A leucine at the start of a helix stood out in this site because it offered a binder both a hydrophobic side chain and a backbone open to hydrogen bonding. It belonged to the target, cobalt-precorrin-6y C15-methyltransferase from Eubacteriales, and the sequence used may represent one domain of that protein.

Target sequence: MTKMEIRNTIISYLECEEASYVLDIGAGTGSVSVQIAKQFPHLTVDAIEMTESGIKLIEENAQNHALTTVTAILGKAPLEHLPSKKYDRVYIGGSGSNLTEIMTWLEKSHMEAGTIVVFSVITLESLNAIMSYLESHEQYSQLEGSMIQASRLEPLGRYHYFAPLNPCYVIKCTYGGKNV

The starting design was a minibinder of 70 residues: MSEEEEREIFRREIRELRRQLKNLKRDLRYAKRQLRKDPGDGLYRRIARILEAIIERHKRIIELIRELMR

A model of the two together, with the target as the first chain:
Amino acid sequence: MTKMEIRNTIISYLECEEASYVLDIGAGTGSVSVQIAKQFPHLTVDAIEMTESGIKLIEENAQNHALTTVTAILGKAPLEHLPSKKYDRVYIGGSGSNLTEIMTWLEKSHMEAGTIVVFSVITLESLNAIMSYLESHEQYSQLEGSMIQASRLEPLGRYHYFAPLNPCYVIKCTYGGKNV
Amino acid sequence: MSEEEEREIFRREIRELRRQLKNLKRDLRYAKRQLRKDPGDGLYRRIARILEAIIERHKRIIELIRELMR
């Protein structure tokens, strides 16, 4: 589950106030998708998750908050059966080894000029793949990012301390559209 | 809470910190590999320094928890 500090950064980078259609790729438990829908009831969220248990959690969380704007979609991106729909916001929470395939699929059928894309990753290898892709593709601009190192106040027996979290890298960019 | 229950809480926290250290050290090795390929890459140099500091802090936290177990 995406921690609050990371989730809030992702949602801030997505600029959801001005958004209409959000795609959440690798939604997991749906914590990002559900929070977006709760905070911004005017927009719709399509949440792609590869596991049936994850889909059930997304649907349960949406139902528990009376959300009708979240659609859980079972599958792994690239998802060729997804109807051709343009999103103005895309969140990618872990691309694994198929970043290029996911980006190519999005560029073909699911993004438009001005789409904001946000990534979150927890390894430098994944960060490097994202940075290399964005630097080699002129369609992407307005690169921003954060390396988030958080510690949370937690009990430790009779004591408390600030328990560290693994660093997370959040990257934001804007897609310029297909160039001629 | 019994002393044994508290010690198990401490052991569990140390295991989590060691799991994080394993991941941090893997990323530090990755950053160092990238610097060998492109020594002028200021991004990986800065990341490596940050990771080294985080690793050292994790080690100190583990040691402090161990001292509480004495």
């Amino acid at each position: 589950m995406t921690k609050m500090e990371i989730r809030n950064t992702i949602i801030s980078y997505l600029e959801c106030e001005e958004a209409s259609y959000v795609l959440d790729i690798g939604a997991g438990t749906g914590s990002v998708s559900v929070q977006i829908a709760k905070q911004f009831p005017h927009l719709t969220v399509d949440a792609i998750e590869m596991t049936e248990s994850g889909i059930k959690l997304i649907e349960e969380n949406a139902q528990n908050h009376a959300l009708t704007t979240v659609t859980a979609i079972l599958g792994k991106a690239p998802l060729e059966h997804l109807p051709s729909k343009k999103y103005d916001r895309v969140y990618i929470g872990g691309s694994g080894s198929n970043l290029t395939e996911i980006m190519t699929w999005l560029e073909k059928s699911h993004m438009e000029a001005g789409t904001i894309v946000v990534f979150s990753v927890i390894t430098l290898e994944s960060l490097n793949a994202i940075m290399s892709y964005l630097e080699s593709h002129e369609q992407y601009s307005q690169l921003e990012g954060s390396m988030i190192q958080a510690s949370r106040l937690e009990p430790l027996g009779r004591y408390h301390y600030f328990a560290p979290l693994n660093p997370c890298y959040v990257i934001k960019c804007t897609y310029g559209g297909k160039n001629v | 809470m019994s002393e044994e229950e508290e010690r198990e809480i401490f052991r569990r926290e140390i295991r989590e910190l060691r799991r994080q250290l394993k991941n941090l050290k893997r990323d530090l090795r990755y950053a160092k590999r990238q610097l060998r390929k492109d020594p002028g890459d200021g991004l990986y140099r800065r990341i490596a320094r940050i990771l080294e500091a985080i690793i050292e802090r994790h080690k100190r936290i583990i040691e402090l928890i161990r001292e509480l177990m004495r």

Every structure described here, and every gain, loss or lack of change in binding, was computed rather than measured.

The binder laid two helices across the site. At one end, its Asp27, Tyr30, Tyr44 and Ile47 met the target helix bearing that leucine, Leu124, along with Glu125 and Asn128. In the middle, the binder covered the target's Pro164, Asn166 and Pro167 and the strand residues Met147 and Gln149. At the far end, binder residues Ile9, Phe10, Glu13 and Ile65 gathered around target Leu156, near Tyr159 and Tyr161. Each variant was made from the best design so far, called the working design, and compared with it.

## Variant 1: R19W/L51M

With R19W/L51M in place, the binder was predicted to bind the target worse. Position 19, in the binder's first helix, made no lasting contact as either arginine or tryptophan. In the second helix, Leu51 had grazed target Leu124 and Tyr169, and methionine made similarly faint contact with Met147, Pro167 and Tyr169. Elsewhere, binder Tyr44 lost its packing against target Asn128.

Neither new side chain seemed to add useful buried surface, although the loss could not be assigned to either one. The starting sequence remained the working design.

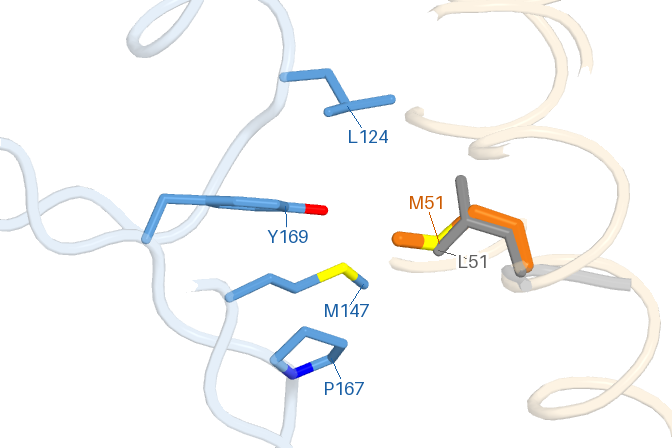
L51M is shown with the old side chain in gray, the new one in orange, and target Leu124, Met147, Pro167 and Tyr169 in blue. The close-ups each come from a single predicted structure, whose polar contacts are dashed; only those that persist from model to model count as bonds in the text.

## Variant 2: N23F/Y30F

The N23F/Y30F variant bound better, according to the prediction. Binder Tyr30 had rested against target Leu124, Glu125 and Asn128 and formed a hydrogen bond with Asn128. Phenylalanine kept the packing and gave up the bond, suggesting that the ring mattered more than its hydroxyl. Two turns earlier in the first helix, Phe23 only brushed target Asn166, as the asparagine had, while the neighboring binder Leu24 gained contact with Asn166.

Neither mutation was tested alone, so the credit went to the pair. Both were carried into the working design.

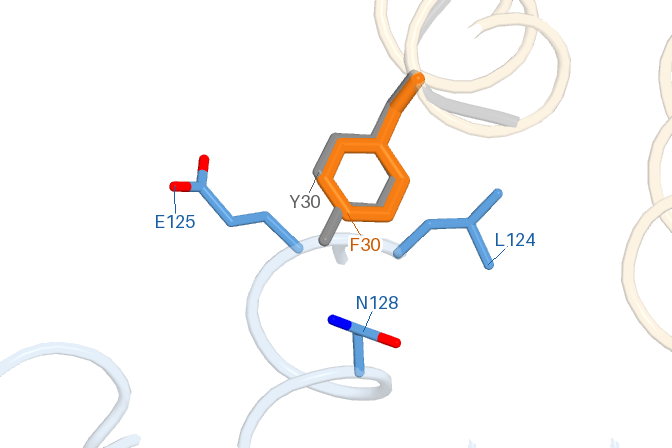
Y30F is shown beside target Leu124, Glu125 and Asn128.

## Variant 3: E13Y/Q20L

When E13Y/Q20L was made, the binder was expected to bind far worse. Both positions lay in the first helix. Glu13 had touched target Leu156 and Tyr161 and hydrogen-bonded to the tyrosine, while Gln20 had bonded to the backbone of target Pro164 and leaned on Asn166. The variant could not be placed reliably on the target, so its new contacts were unknown.

A leucine side chain cannot replace an amide's hydrogen bond, and tyrosine needs more room than glutamate. Either could have contributed to the loss, and both mutations were discarded.

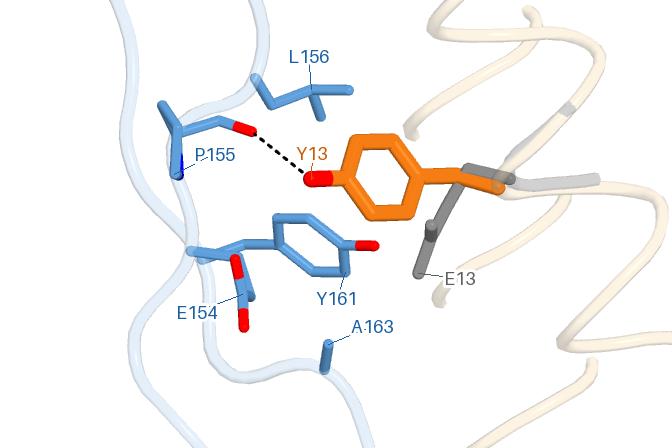
E13Y is shown near target Glu154, Leu156 and Tyr161.

## Variant 4: F10R/D27Q

With F10R/D27Q in the first helix, predicted binding stayed about the same. Arg10 lay against target Leu156 as Phe10 had, presumably using the hydrocarbon part of its side chain. Gln27 preserved the aspartate's contacts with target Thr123 and Leu124, including the hydrogen bond to the Leu124 backbone, and added a bond to Glu125.

Elsewhere, binder Phe23 replaced Leu24 against target Asn166, binder Ile65 reached target Tyr161, and binder Glu6 lost its bond to the backbone of target Arg158. A level result from a pair can mean either neutral mutations or opposing ones. The working design was unchanged.

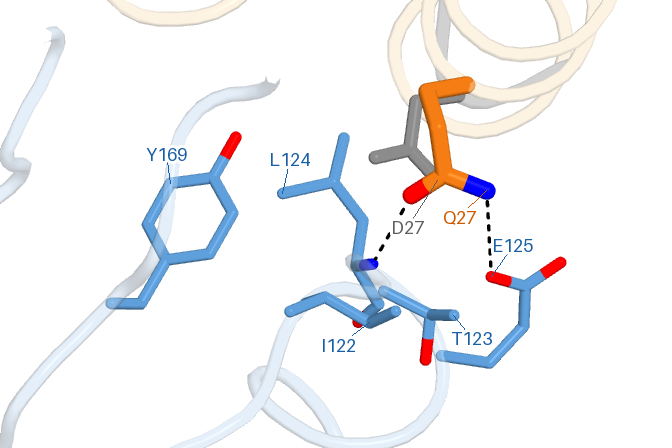
D27Q is shown with target Thr123, Leu124 and Glu125.

## Variant 5: Q20V/I47Y

The Q20V/I47Y variant was predicted to bind far worse. Val20 still touched target Asn166 but could not make the glutamine's hydrogen bond to the Pro164 backbone. In the second helix, Tyr47 kept the isoleucine's contact with target Leu124 and extended to Leu127. Binder Leu51 also settled against Leu124, while binder Leu24 left Asn166.

The added packing did not save the design, and it was dropped. This variant and variant 3 both put a nonpolar residue at position 20, which pointed to the backbone bond as important. However, valine's poor fit to helices or the bulk of Tyr47 might also have mattered.

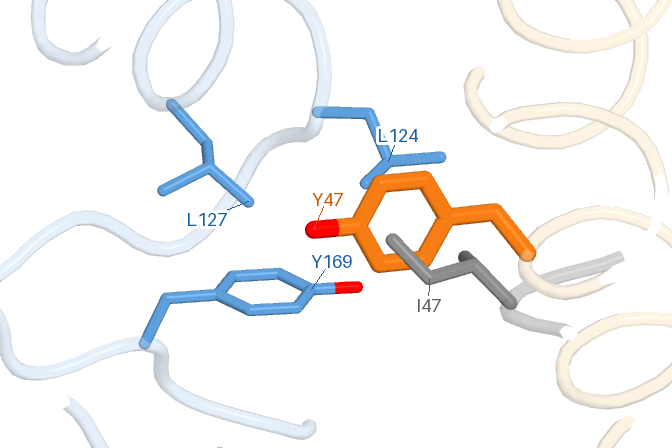
I47Y is shown among target Leu124, Leu127 and Tyr169.

## Variant 6: D27F/Y44L

Once D27F/Y44L was introduced, computed binding became far worse. Binder Asp27 had bonded to the backbone of target Leu124, and Tyr44, from the second helix, had both packed against and bonded to target Asn128. No trustworthy arrangement of the new complex emerged.

Neither replacement side chain could form those hydrogen bonds, so the binder may have lost its polar hold on the target helix. Neither mutation was kept.

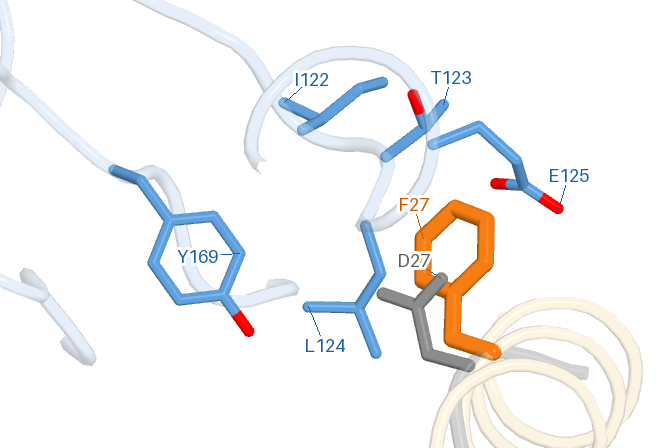
D27F is shown near target Ile122, Thr123, Leu124 and Glu125.

## Variant 7: D27L/L51V

With D27L/L51V in place, the binder was predicted to bind far worse, and its position on the target was too uncertain to read. Leucine resembles aspartate in shape but has no side-chain oxygen to offer the backbone of target Leu124. Valine shortened binder Leu51, which had only skimmed target Leu124, Met147, Pro167 and Tyr169.

Taken with variant 6, this suggested that position 27 needed a hydrogen-bonding group, though a second mutation clouded each case. The working design stayed as it was.

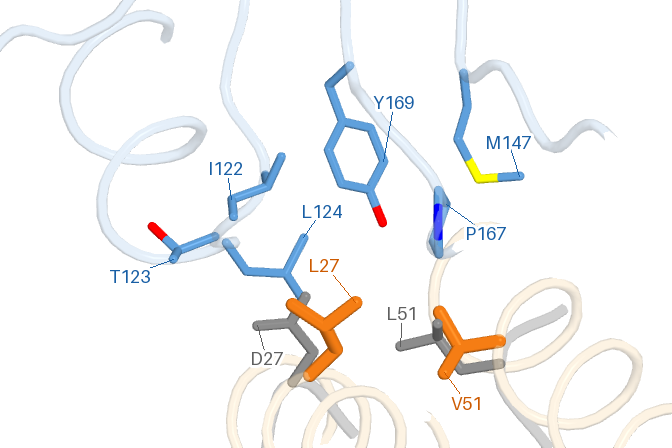
D27L/L51V is shown with target Thr123, Leu124, Met147, Pro167 and Tyr169.

## Variant 8: R57I

The R57I variant bound far worse in the prediction. In the working design, Arg57 reached from the second helix to hydrogen-bond with target Gln149. With isoleucine there, the complex could not be modelled with confidence.

Here the loss belonged to a single mutation, which was rejected. A short, nonpolar side chain could not supply that bond, but the bond was not a steady feature of every design, so the arginine's charge or its support of the helix may have counted too.

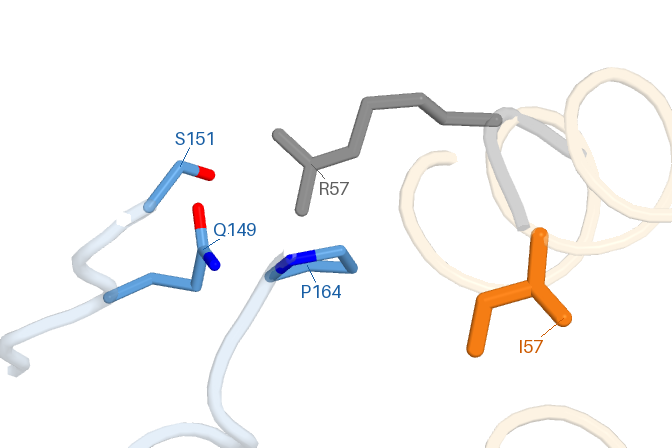
R57I is shown with the variant laid onto the earlier design's pose, near target Gln149, Ser151 and Pro164.

## Variant 9: D27Q

When D27Q was made alone, the binder was expected to bind better. Like the aspartate, Gln27 sat against target Thr123 and Leu124 and bonded to the Leu124 backbone, and it again added a hydrogen bond to Glu125. Binder Phe23 gained packing against target Asn166, while Gln20 and Leu24 lost theirs.

Glutamine probably suited this spot because its amide can both accept and donate hydrogen bonds, and because it removed a negative charge near the acidic Glu125. In hindsight, F10R had likely cancelled this benefit in variant 4. D27Q joined N23F/Y30F in the working design.

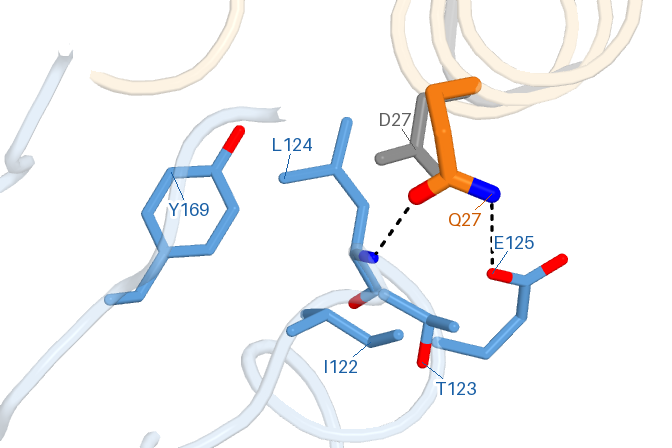
D27Q is shown beside target Ile122, Thr123, Leu124, Glu125 and Tyr169.

## Variant 10: R12A

With R12A in place, modelled binding was about the same. Neither arginine nor alanine at this first-helix position held any steady contact with the target. Binder Glu6 gained packing against target Arg158, without evident benefit. The long side chain appeared dispensable for binding, but the mutation was not adopted.

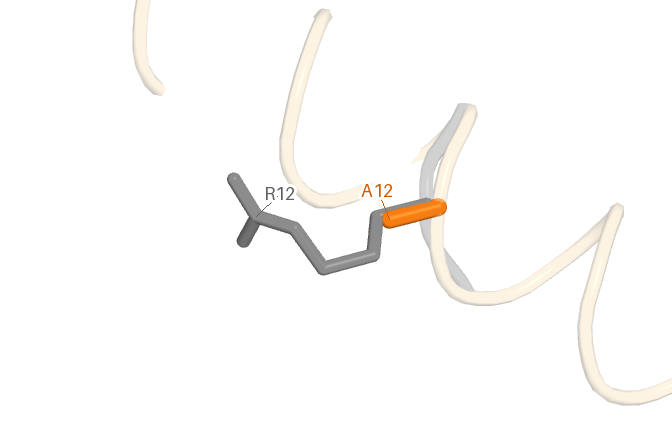
R12A is shown with no target residue close enough to be drawn.

## Variant 11: Q34K

The Q34K variant was predicted to bind about equally well. Gln34, late in the first helix, lay at the fringe of the interface and only grazed target Asn128. Lysine did the same, and its positive charge apparently found no partner. The working design kept Gln34.

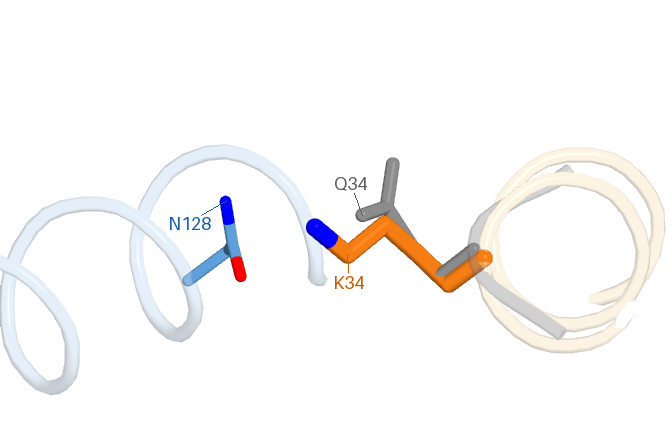
Q34K is shown next to target Asn128.

## Variant 12: L43M

When L43M was made, expected binding hardly changed. Neither leucine nor the more flexible methionine engaged the target consistently from this second-helix position, which fitted the neutral result. Leu43 was retained.

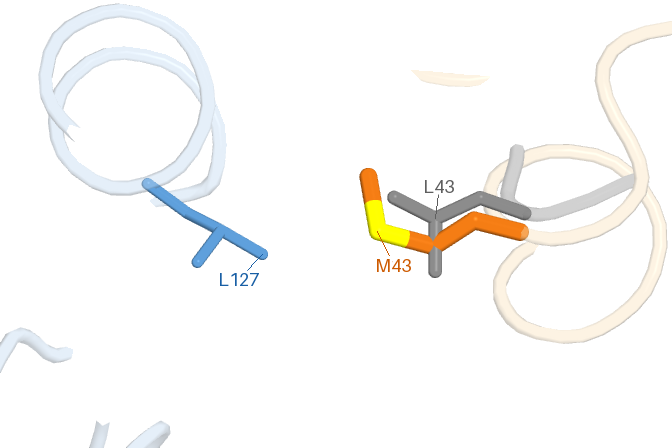
L43M is shown with target Leu127.

## Variant 13: E13R/H58F

With E13R/H58F in place, the binder was predicted to bind about as well as before. Arg13 stayed against target Leu156 and exchanged the glutamate's packing and hydrogen bond with Tyr161 for a salt bridge to Glu154. In the second helix, Phe58 covered target Pro164 as histidine had. Binder Gln20 also gained packing and a hydrogen bond with target Asn166.

One polar interaction may simply have stood in for another at position 13, while either flat ring could lie against the proline. The pair was not carried forward.

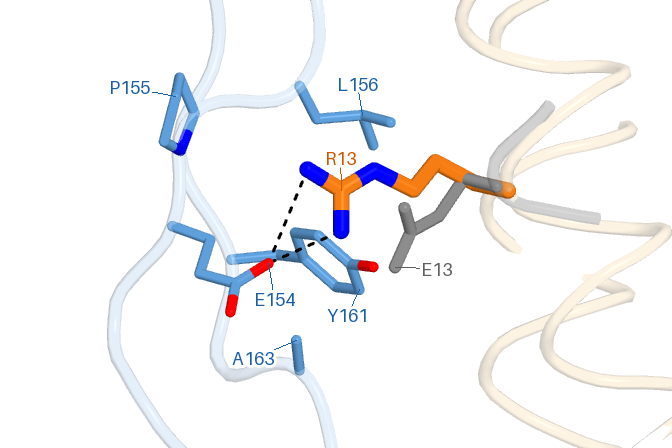
E13R is shown near target Glu154, Leu156 and Tyr161.

## Variant 14: H58F/M69I

The H58F/M69I variant matched the working design fairly closely in computed binding. Phe58 again took over the histidine's contact with target Pro164, while position 69, at the end of the second helix, had no regular target partner before or after. Binder Gln20 and Leu24 gained contact with target Asn166, and binder Ile65 with target Tyr161.

Extra contacts therefore did not guarantee a better prediction, and neither mutation was kept.

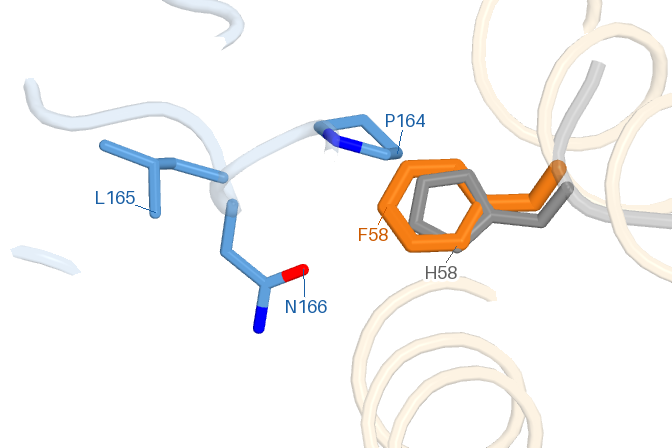
H58F is shown beside target Pro164, Leu165 and Asn166.

## Variant 15: E8R/E13R

After E8R/E13R was introduced, the binder was expected to bind about equally well. Position 8, in the first helix, made no stable target contact with either charge. Arg13 again formed a salt bridge with target Glu154 and this time touched both Leu156 and Tyr161, though without the glutamate's hydrogen bond. Binder Phe10 lost contact with target Tyr159.

Position 13 thus seemed to accept either charge on a long, flexible side chain. The working design was left unchanged.

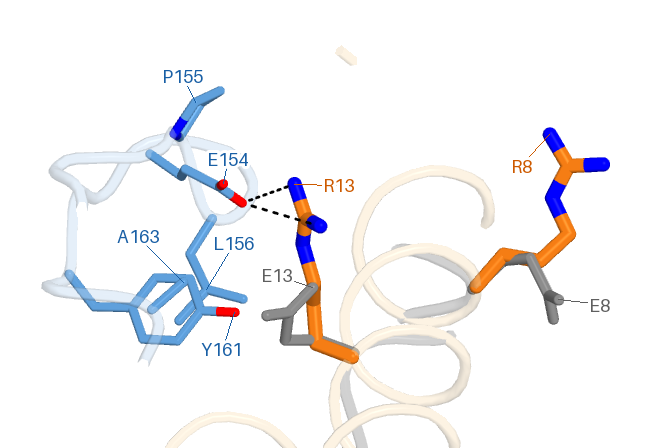
E8R/E13R is shown with target Glu154, Pro155, Leu156 and Tyr161.

## The final design and the target's preferences

The best design overall was variant 9, which carried N23F/D27Q/Y30F. It was predicted to bind better than the start, and its interface was modelled with confidence.

Final sequence: MSEEEEREIFRREIRELRRQLKFLKRQLRFAKRQLRKDPGDGLYRRIARILEAIIERHKRIIELIRELMR

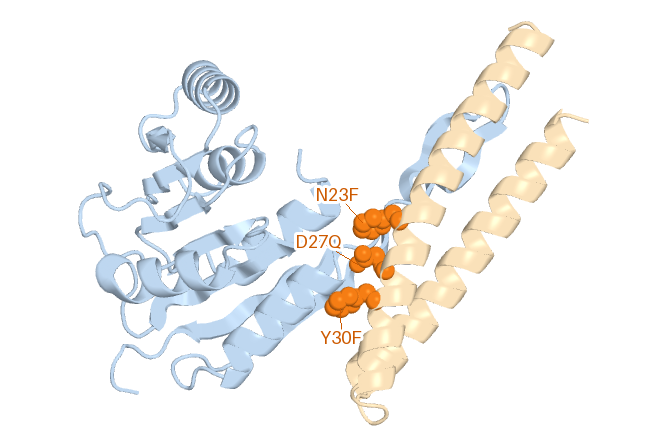
The whole final complex is shown with the target in pale blue, the binder in pale orange, and the N23F/D27Q/Y30F side chains as orange spheres.

The predictions favored a binder that combined hydrophobic packing with hydrogen bonds to the target's backbone. The clearest preference was for glutamine at binder position 27, where it engaged both the Leu124 backbone and Glu125 of the target. Phenylalanines at 23 and 30 were favored as a pair. In the final complex, Phe23 lay against target Ile122, Thr123 and Asn166, and Phe30 against Leu124, Glu125 and Asn128.

The predictions also favored keeping binder Arg57 and, on the weaker evidence of paired mutations, Gln20 for the target's Pro164 backbone, Tyr44 for Asn128, Ile47 for Leu124 and Phe10 for Leu156. Binder position 13 tolerated glutamate or arginine, and position 58 histidine or phenylalanine. The binder's Ile9, Leu17, Leu24, Ile50, Ile54, Ile61, Ile65 and Leu68 supplied further hydrophobic contact but were never varied.

Mutations at or beyond the edge of the interface brought no predicted gain. The change to avoid was replacing a hydrogen-bonding side chain at binder position 20, 27 or 57 with a nonpolar one, since every variant with a large predicted loss contained such a mutation.